# Designing a minibinder against a bacterial polymer-forming cytoskeletal family protein

Target, a bacterial polymer-forming cytoskeletal family protein: MRKIAFLASLLALSAAAAADEIELGAVTVRDGHGSSTGKIESDGTVRSSGGSSIGKIEEDGTVRNGSGSSIGKVQSDGTIRNGSGSSIGKVESDGTLRDSHGSSIGRIESDGTVRNSHGSSSGRFEGYREALRHECAAYLFFFNPLHEED

Starting minibinder: MSELEKLREELLKAIDSAMLQLIANYHDKENLDPSDKERRKILDKEEKELKKRYKAALKAGKIVQKAIKAEKKQ

Predicted starting complex, target first:
Amino acid sequence: MRKIAFLASLLALSAAAAADEIELGAVTVRDGHGSSTGKIESDGTVRSSGGSSIGKIEEDGTVRNGSGSSIGKVQSDGTIRNGSGSSIGKVESDGTLRDSHGSSIGRIESDGTVRNSHGSSSGRFEGYREALRHECAAYLFFFNPLHEED
Amino acid sequence: MSELEKLREELLKAIDSAMLQLIANYHDKENLDPSDKERRKILDKEEKELKKRYKAALKAGKIVQKAIKAEKKQ
Repeated sequence: MRKIAFLASLLALSAAAAADEIELGAVTVRDGHGSSTGKIESDGTVRSSGGSSIGKIEEDGTVRNGSGSSIGKVQSDGTIRNGSGSSIGKVESDGTLRDSHGSSIGRIESDGTVRNSHGSSSGRFEGYREALRHECAAYLFFFNPLHEED
Repeated sequence: MSELEKLREELLKAIDSAMLQLIANYHDKENLDPSDKERRKILDKEEKELKKRYKAALKAGKIVQKAIKAEKKQ
């Protein structure tokens, strides 16, 4: 028992944890074609499709780039602010994404599907749960705006 | 559903509950009068406990997930 807990503790602290197919608290980000474009790890580390750390979403909503500099924040009410503190958007409790003018620009559905302002599926958070809504919204606003589609 | 899968479900609920309570804690801190140091201390203590619960539930979940994978490989 104690040896297993010790080993699991070491693995939980390691960024090189084995590629388990499903990690609690993590999501795989997929584009509209089903290709993996990134990952949000259970500790908030944001990774590119190549596996490089490109940022982090902290527990208090602070968003950092790959250099560790604060680039924005998701507030507890879903308001999203840039590094200057200006509101750049919001995620509503129902998953609706809004720009700084309050206009709907997309949505994260309860199954993790990302929809653009036209209602078309533009990507997906595989492993999505509602508790991750703020974290996934921060990903869209700061790392890969799937909801803005081309 | 196996007993391990039931435990995984309960740990997921605990993880999500802790995350949502942390969001509420940060909300309370953002609306707190900066001069109310007693309330701030209470909220800081609450945050520490919630982070402990979150990390413990996440760690336990990773152990259970490994055990489920090992069981399915038989």

All structures and binding effects described here were inferred by computation, not observed in experiments.

## Helix 2 and the contacts around target Leu24 and Arg129

In round 1, binder Lys51 was changed to Ser. The predicted outcome was a large decline from the parent, the best design so far. Lys51, on helix 2, had only grazed target Glu59, yet the variant could not be placed reliably on the target. A positive charge near that acid may have mattered more than the slight contact suggested.

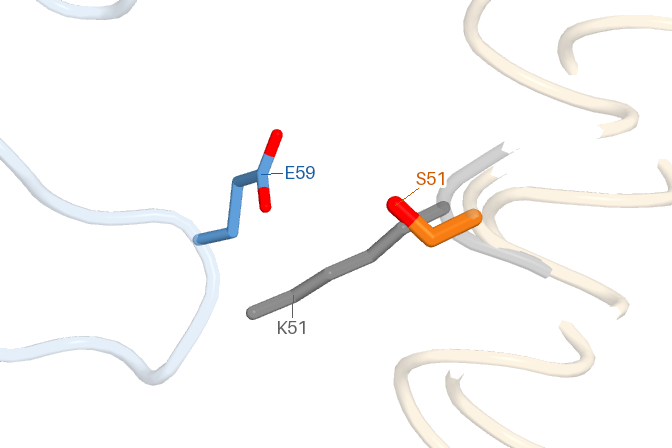
Binder Lys51 to Ser beside target Glu59, with the old side chain gray, the new one orange and target residues blue. Only one of the repeated predictions is pictured each time, with dashes for its possible hydrogen bonds; some don't hold up in repeat predictions, and the text doesn't count them.

With Gly61 changed to Tyr in round 2, the complex was expected to be far less stable. Gly61, on helix 2, had lain just within reach of target Leu24, and no dependable pose emerged after the edit. Glycine lets surfaces approach closely, so there was probably no room for a ring.

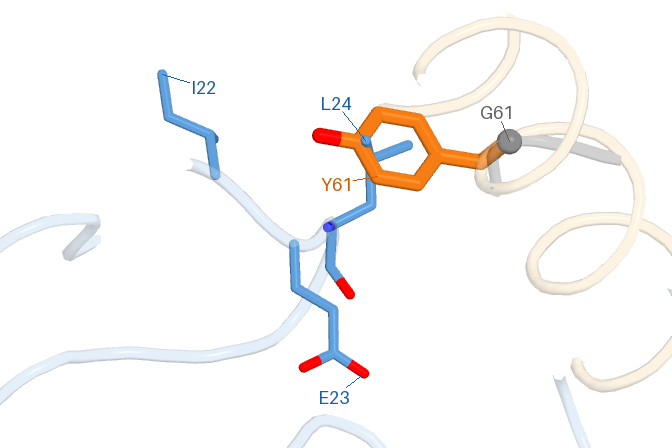
Binder Gly61 to Tyr near target Ile22, Glu23 and Leu24.

In round 3, Leu12 to Trp and Gly61 to Ser left the binder much less potent in the prediction. Leu12, on helix 1, had rested against target Leu24 and Arg129. Both edits added bulk near Leu24, and either could explain why the pose became uncertain.

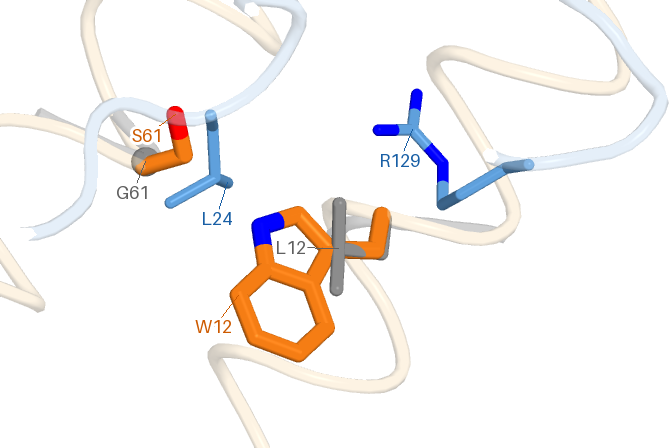
Binder Leu12 to Trp and Gly61 to Ser near target Leu24 and Arg129.

After Asp16 to Gln, Lys55 to Asn and Gln65 to Ile in round 4, the modelled interface was far less stable, with no convincing pose. Asp16, on helix 1, had formed a salt bridge with target Arg129 and touched Ala131. On helix 2, Lys55 had no lasting contact and Gln65 only brushed target Ile22. Losing the salt bridge was a likely cause, though not an isolated one.

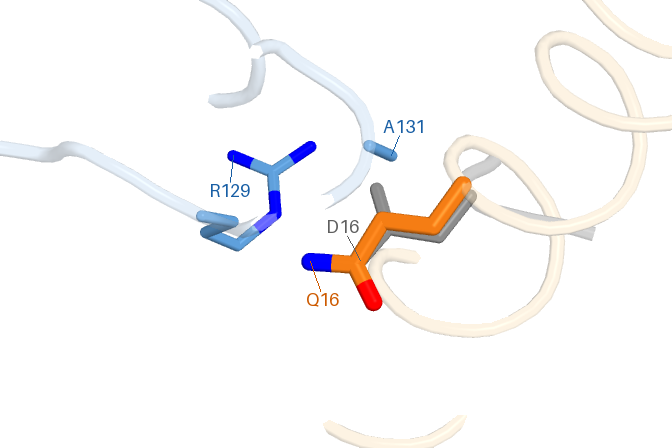
Binder Asp16 to Gln beside target Arg129 and Ala131.

Under Arg8 to Gln, in round 5, predicted binding was worse. Both side chains lay against target Leu24 from helix 1. The pose shifted, and binder Gln65 gained packing and a backbone hydrogen bond with Leu24, so the contacts did not explain the decline.

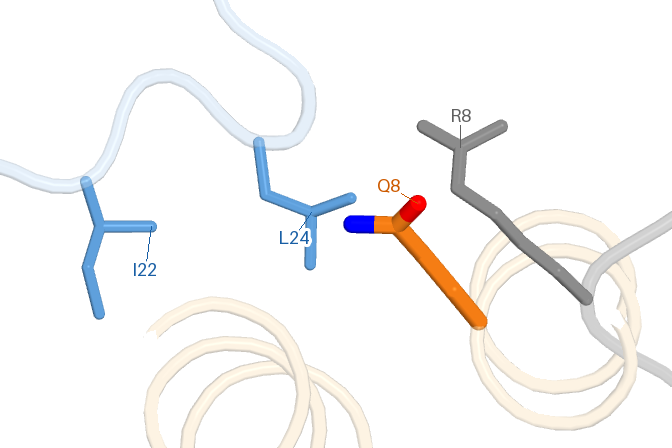
Binder Arg8 to Gln near target Ile22 and Leu24.

## The middle of helix 1 and the face of helix 2

Round 6 combined Asp16 to Thr, Met19 to Phe and Ile23 to Leu: a probable severe impairment. No reliable pose was found. Thr could not supply the charge that had paired with target Arg129. The other edits reshaped side chains that had met target Ala131 and Leu132 (Met19) and Ser76 (Ile23), so the cause remained unresolved.

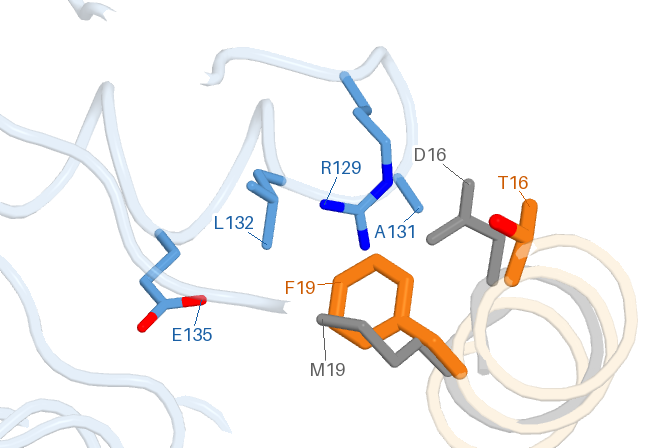
Binder Asp16 to Thr and Met19 to Phe near target Arg129, Ala131, Leu132 and Glu135.

Round 7 changed binder Leu20 to Tyr, and the predicted outcome was essentially no change. Tyr kept the packing against target Ala131 and added a hydrogen bond to its backbone. The pose moved, however, and binder His27 lost its packing against target Ser76, perhaps cancelling the gain.

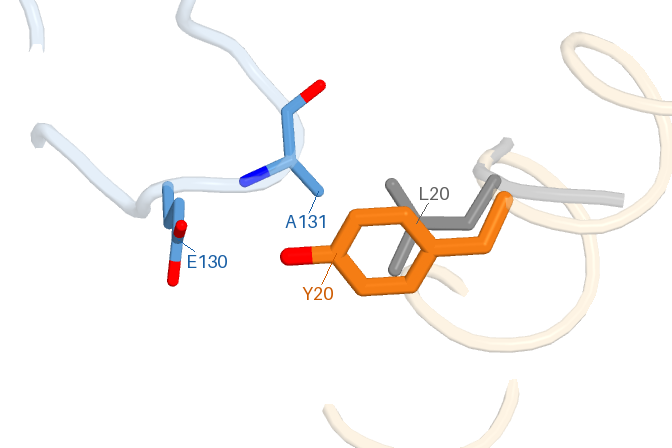
Binder Leu20 to Tyr beside target Glu130 and Ala131.

Once the binder acquired Lys66 to Phe in round 8, the complex was computed to be less stable. Neither side chain at this helix 2 position held a contact with the target. The pose shifted and binder Ile23 came away from target Ser76, suggesting an indirect effect.

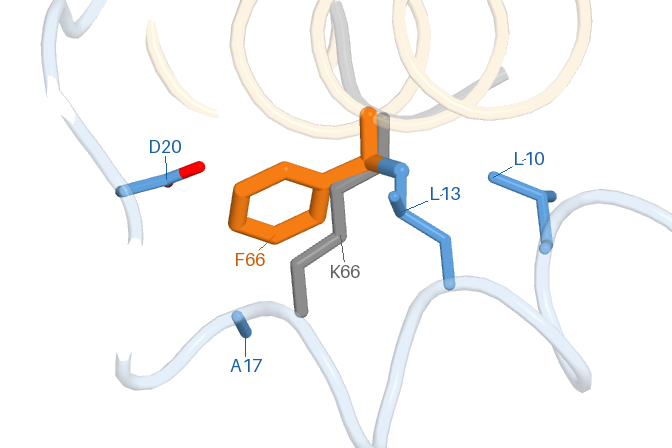
Binder Lys66 to Phe, with target Leu10, Leu13, Ala17 and Asp20.

In round 9, Leu12 to Ser, Lys51 to Asn and Leu58 to Thr made the binder far less potent by prediction, and its placement became uncertain. Leu12 had covered target Leu24 and Arg129, Leu58 had leaned on Ser42, and Lys51 had been near Glu59. Smaller polar residues plausibly gave up both nonpolar packing and a useful charge.

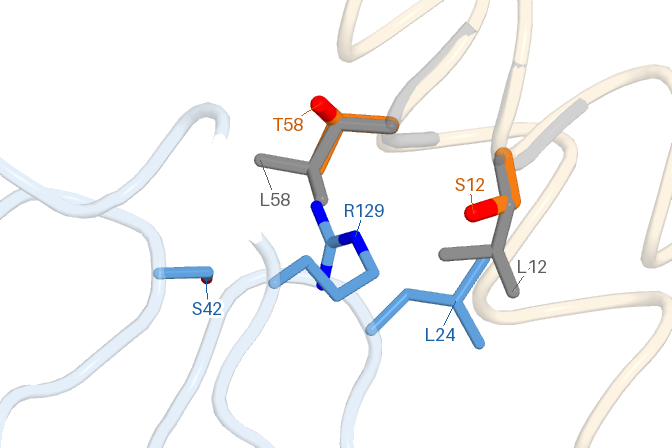
Binder Leu12 to Ser and Leu58 to Thr near target Leu24, Ser42 and Arg129.

## Around target Ser42, Glu59 and Ala131

The interface after Tyr54 to Leu, in round 10, was predicted to be more stable, and this design became the parent. Tyr54, on helix 2, had hydrogen-bonded to the backbone of target Ser42, whereas Leu only skimmed Glu59. In the shifted pose, binder Gln65 bonded to the backbone of target Asp20. Removing the ring may have let the helix settle better, even at the cost of a hydrogen bond.

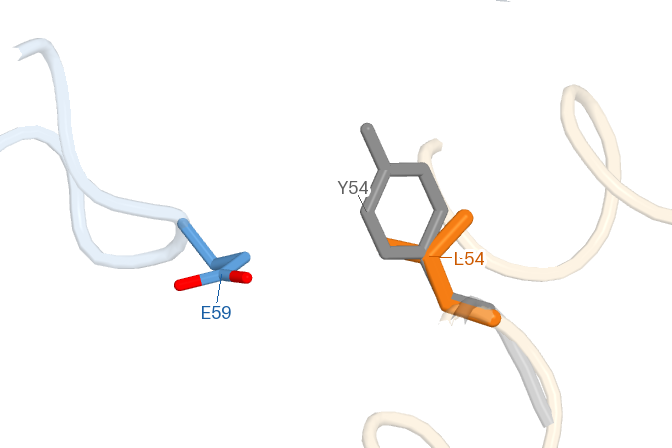
Binder Tyr54 to Leu beside target Glu59.

Under Met19 to Lys and Tyr26 to Phe, in round 11, modelled binding was better, and both edits were carried forward. Lys19 kept Met's contact with target Leu132 and gave up Ala131, but formed a salt bridge with Glu135 and a hydrogen bond to the Ser42 backbone. Phe26, on helix 1, lay against target Glu59 and Asp60 as Tyr had. Binder Leu58 gained contact with target Asp43, while Gln65 lost its bond to Asp20. Lysine's long stem and charged tip seemed suited to this mixed site, although neither edit was tested alone.

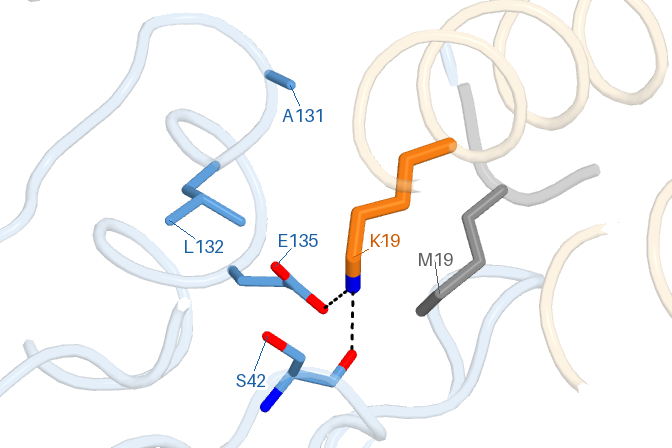
Binder Met19 to Lys among target Ser42, Ala131, Leu132 and Glu135.

Round 12 tried Asp16 to Glu: a large predicted impairment. Glu retained the salt bridge with target Arg129 and the packing against Arg129 and Ala131. Elsewhere, binder Lys19 lost its bond to target Ser42, and Leu58 left Asp43. The extra methylene may have disturbed the spacing, but the contacts hardly accounted for so large a drop.

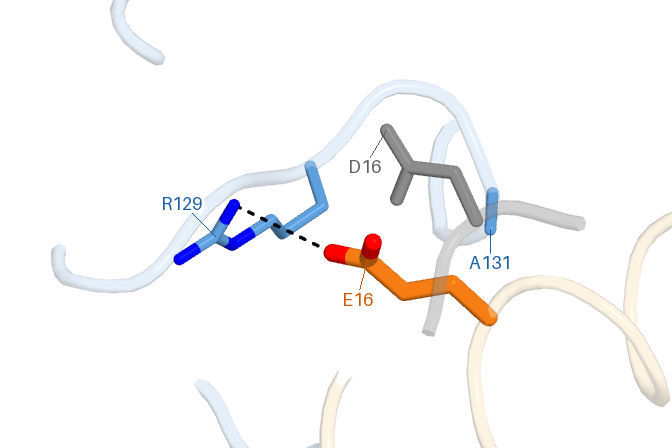
Binder Asp16 to Glu beside target Arg129 and Ala131.

Round 13 made the edits Asp16 to Glu, Ile23 to Val and Leu58 to Met. The computed outcome was a steep decline. In a shifted pose, Glu16 held target Arg129 but lost Ala131. The shorter Val23 lost target His134 and scarcely reached Ser76, while Met58 preserved the contacts with Ser42 and Asp43. Since Glu16 had been harmful alone, the other edits could not be judged.

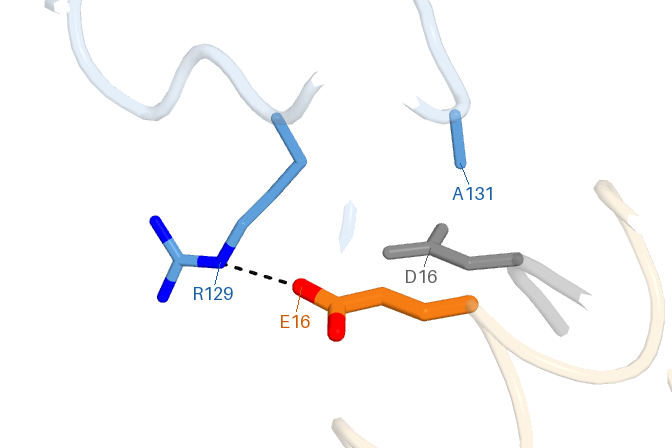
Binder Asp16 to Glu near target Arg129 and Ala131.

With binder Leu20 to Phe, Leu54 to Arg and Lys72 to Glu in round 14, the complex was expected to be more stable, and the variant became the parent. Phe20 extended its packing from target Ala131 to Glu130. Arg54 turned a simple contact with target Glu59 into a salt bridge, and Glu72 stayed off the interface, as Lys had. As the pose moved, binder Lys19 traded target Ser42 and Leu132 for packing and a backbone hydrogen bond with Ala131. Binder Glu30 reached target Gln75, and Leu58 left Asp43. The broader ring and the new charge pair were both plausible contributors.

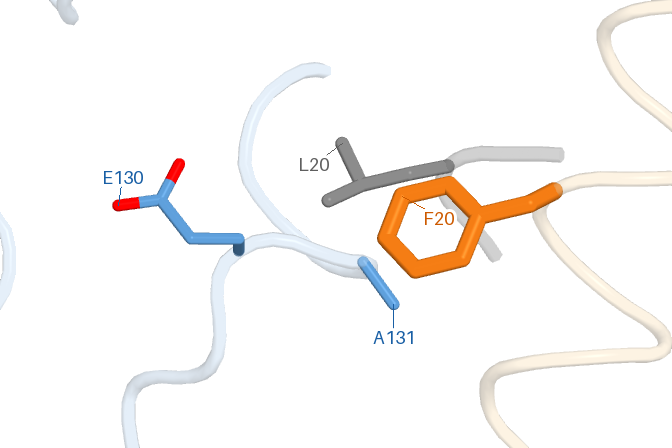
Binder Leu20 to Phe beside target Glu130 and Ala131.

## Aromatic positions and the helix ends

In round 15, Phe20 to Ile, Phe26 to Tyr and His27 to Phe rendered the binder much less potent in the model. Ile20 lost target Glu130 and hardly met Ala131, while Tyr26 kept Glu59 and Asp60. Phe27 still bonded to target Ser76, but through its own backbone, since its ring has no polar atoms. Binder Lys19 lost its bond to Ala131, and Glu30 left target Gln75. The helix probably loosened at several points.

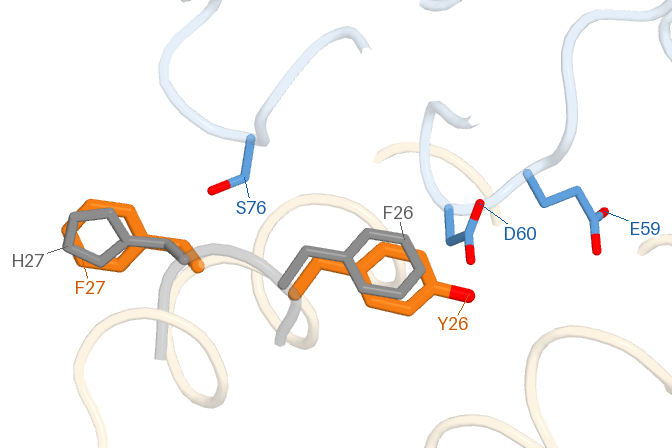
Binder Phe26 to Tyr and His27 to Phe near target Glu59, Asp60 and Ser76.

After Glu71 to Phe, in round 16, the modelled interface was about as stable as before, and the parent was kept. Neither residue, late in helix 2, engaged the target, which probably explained the tolerance. Binder Glu30 lost packing against target Gln75 and Ser76 at no evident cost.

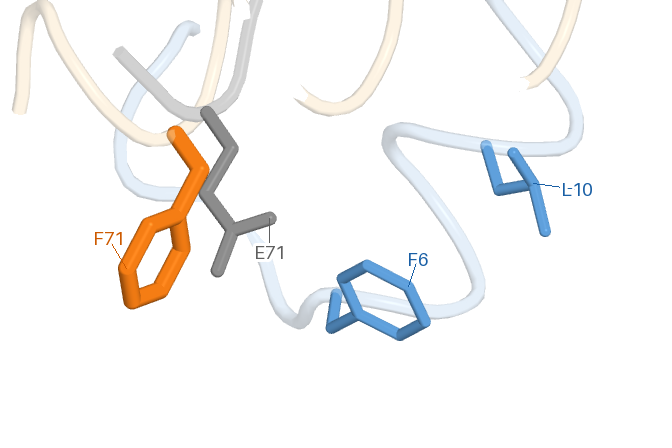
Binder Glu71 to Phe, with target Phe6 and Leu10.

Under Phe20 to Tyr, in round 17, predicted binding was essentially unaffected, so Phe stayed. Tyr again packed with target Ala131 and bonded to its backbone, but lost Glu130. The pose shifted, costing the packing of binder Asp16, Lys19 and Ile23 with target Arg129, Ala131 and His134, respectively. Gains and losses apparently balanced.

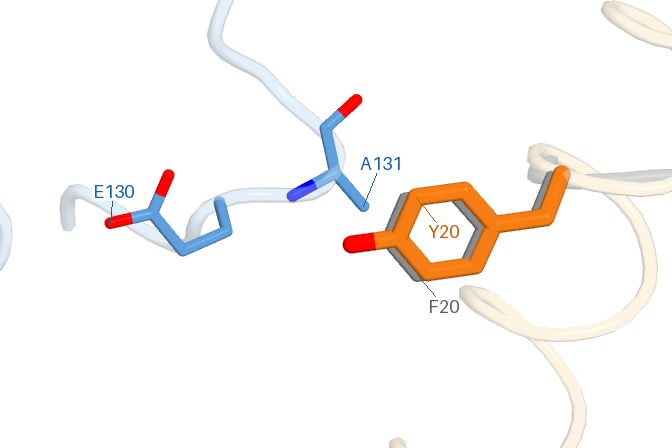
Binder Phe20 to Tyr beside target Glu130 and Ala131.

Round 18 combined binder Phe20 to Trp, Leu22 to Phe and Gln74 to Asn: a probable major impairment. Trp20 kept target Glu130 and Ala131, Phe22 pressed on Glu59 where Leu had only grazed it, and the terminal residue remained out of contact. In the shifted pose, binder Ile15 met target Leu24, and Arg54 bonded to the Ser42 backbone. However, binder Lys19 and Lys62 lost their hydrogen bonds to target Ala131 and Ser42, and Glu30 lost packing with Ser76. The larger rings may have displaced the helices.

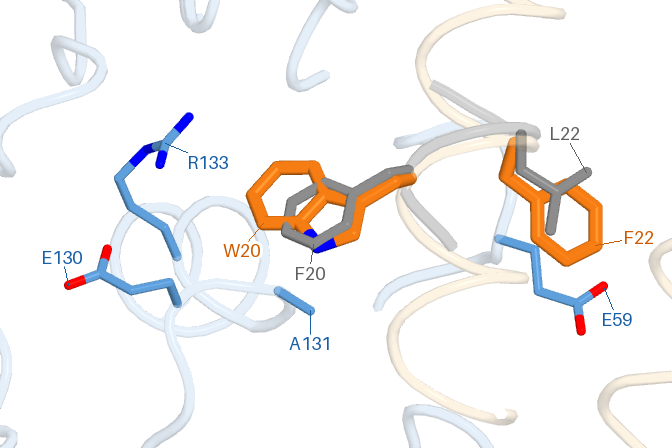
Binder Phe20 to Trp and Leu22 to Phe near target Glu59, Glu130, Ala131 and Arg133.

## The whole interface

The best design came from round 14, with a confidently modelled interface and far better predicted binding than the start. It carried Met19 to Lys, Leu20 to Phe, Tyr26 to Phe, Tyr54 to Arg (by way of Leu) and Lys72 to Glu.

Its sequence: MSELEKLREELLKAIDSAKFQLIANFHDKENLDPSDKERRKILDKEEKELKKRRKAALKAGKIVQKAIKAEEKQ

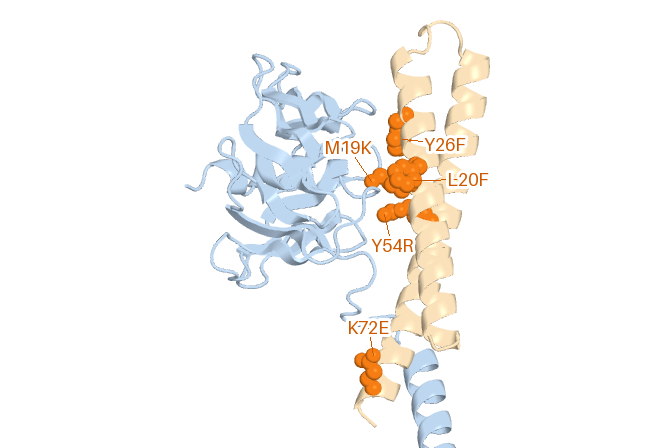
The final complex, with the target pale blue, the binder pale orange and side chains that differ from the start as orange spheres.

On binder helix 1, the predictions favored Arg8 and Leu12 against target Leu24, and the short acid Asp16 against Arg129. The best design paired Lys19 with target Glu135 and placed Phe20 over Glu130 and Ala131, where Tyr did about as well. Further along, nonpolar Ile23 and Phe26 covered target Ser76, His134, Glu59 and Asp60, while polar His27 and Glu30 bonded to Ser76.

On helix 2, the favored design faced target Glu59 with positive Lys51 and Arg54, met Ser42 with Leu58 and Lys62, and kept a small Gly61 near Leu24.

The predictions argued against lengthening binder Asp16, replacing Arg8 with Gln or Lys51 with Ser, and putting large rings at positions 61 or 66. Combined edits that resized Leu12 or removed the charge at position 16 also fared badly. Overall, they favored complementary charges and close fit, while an extra hydrogen bond alone did not ensure stronger predicted binding.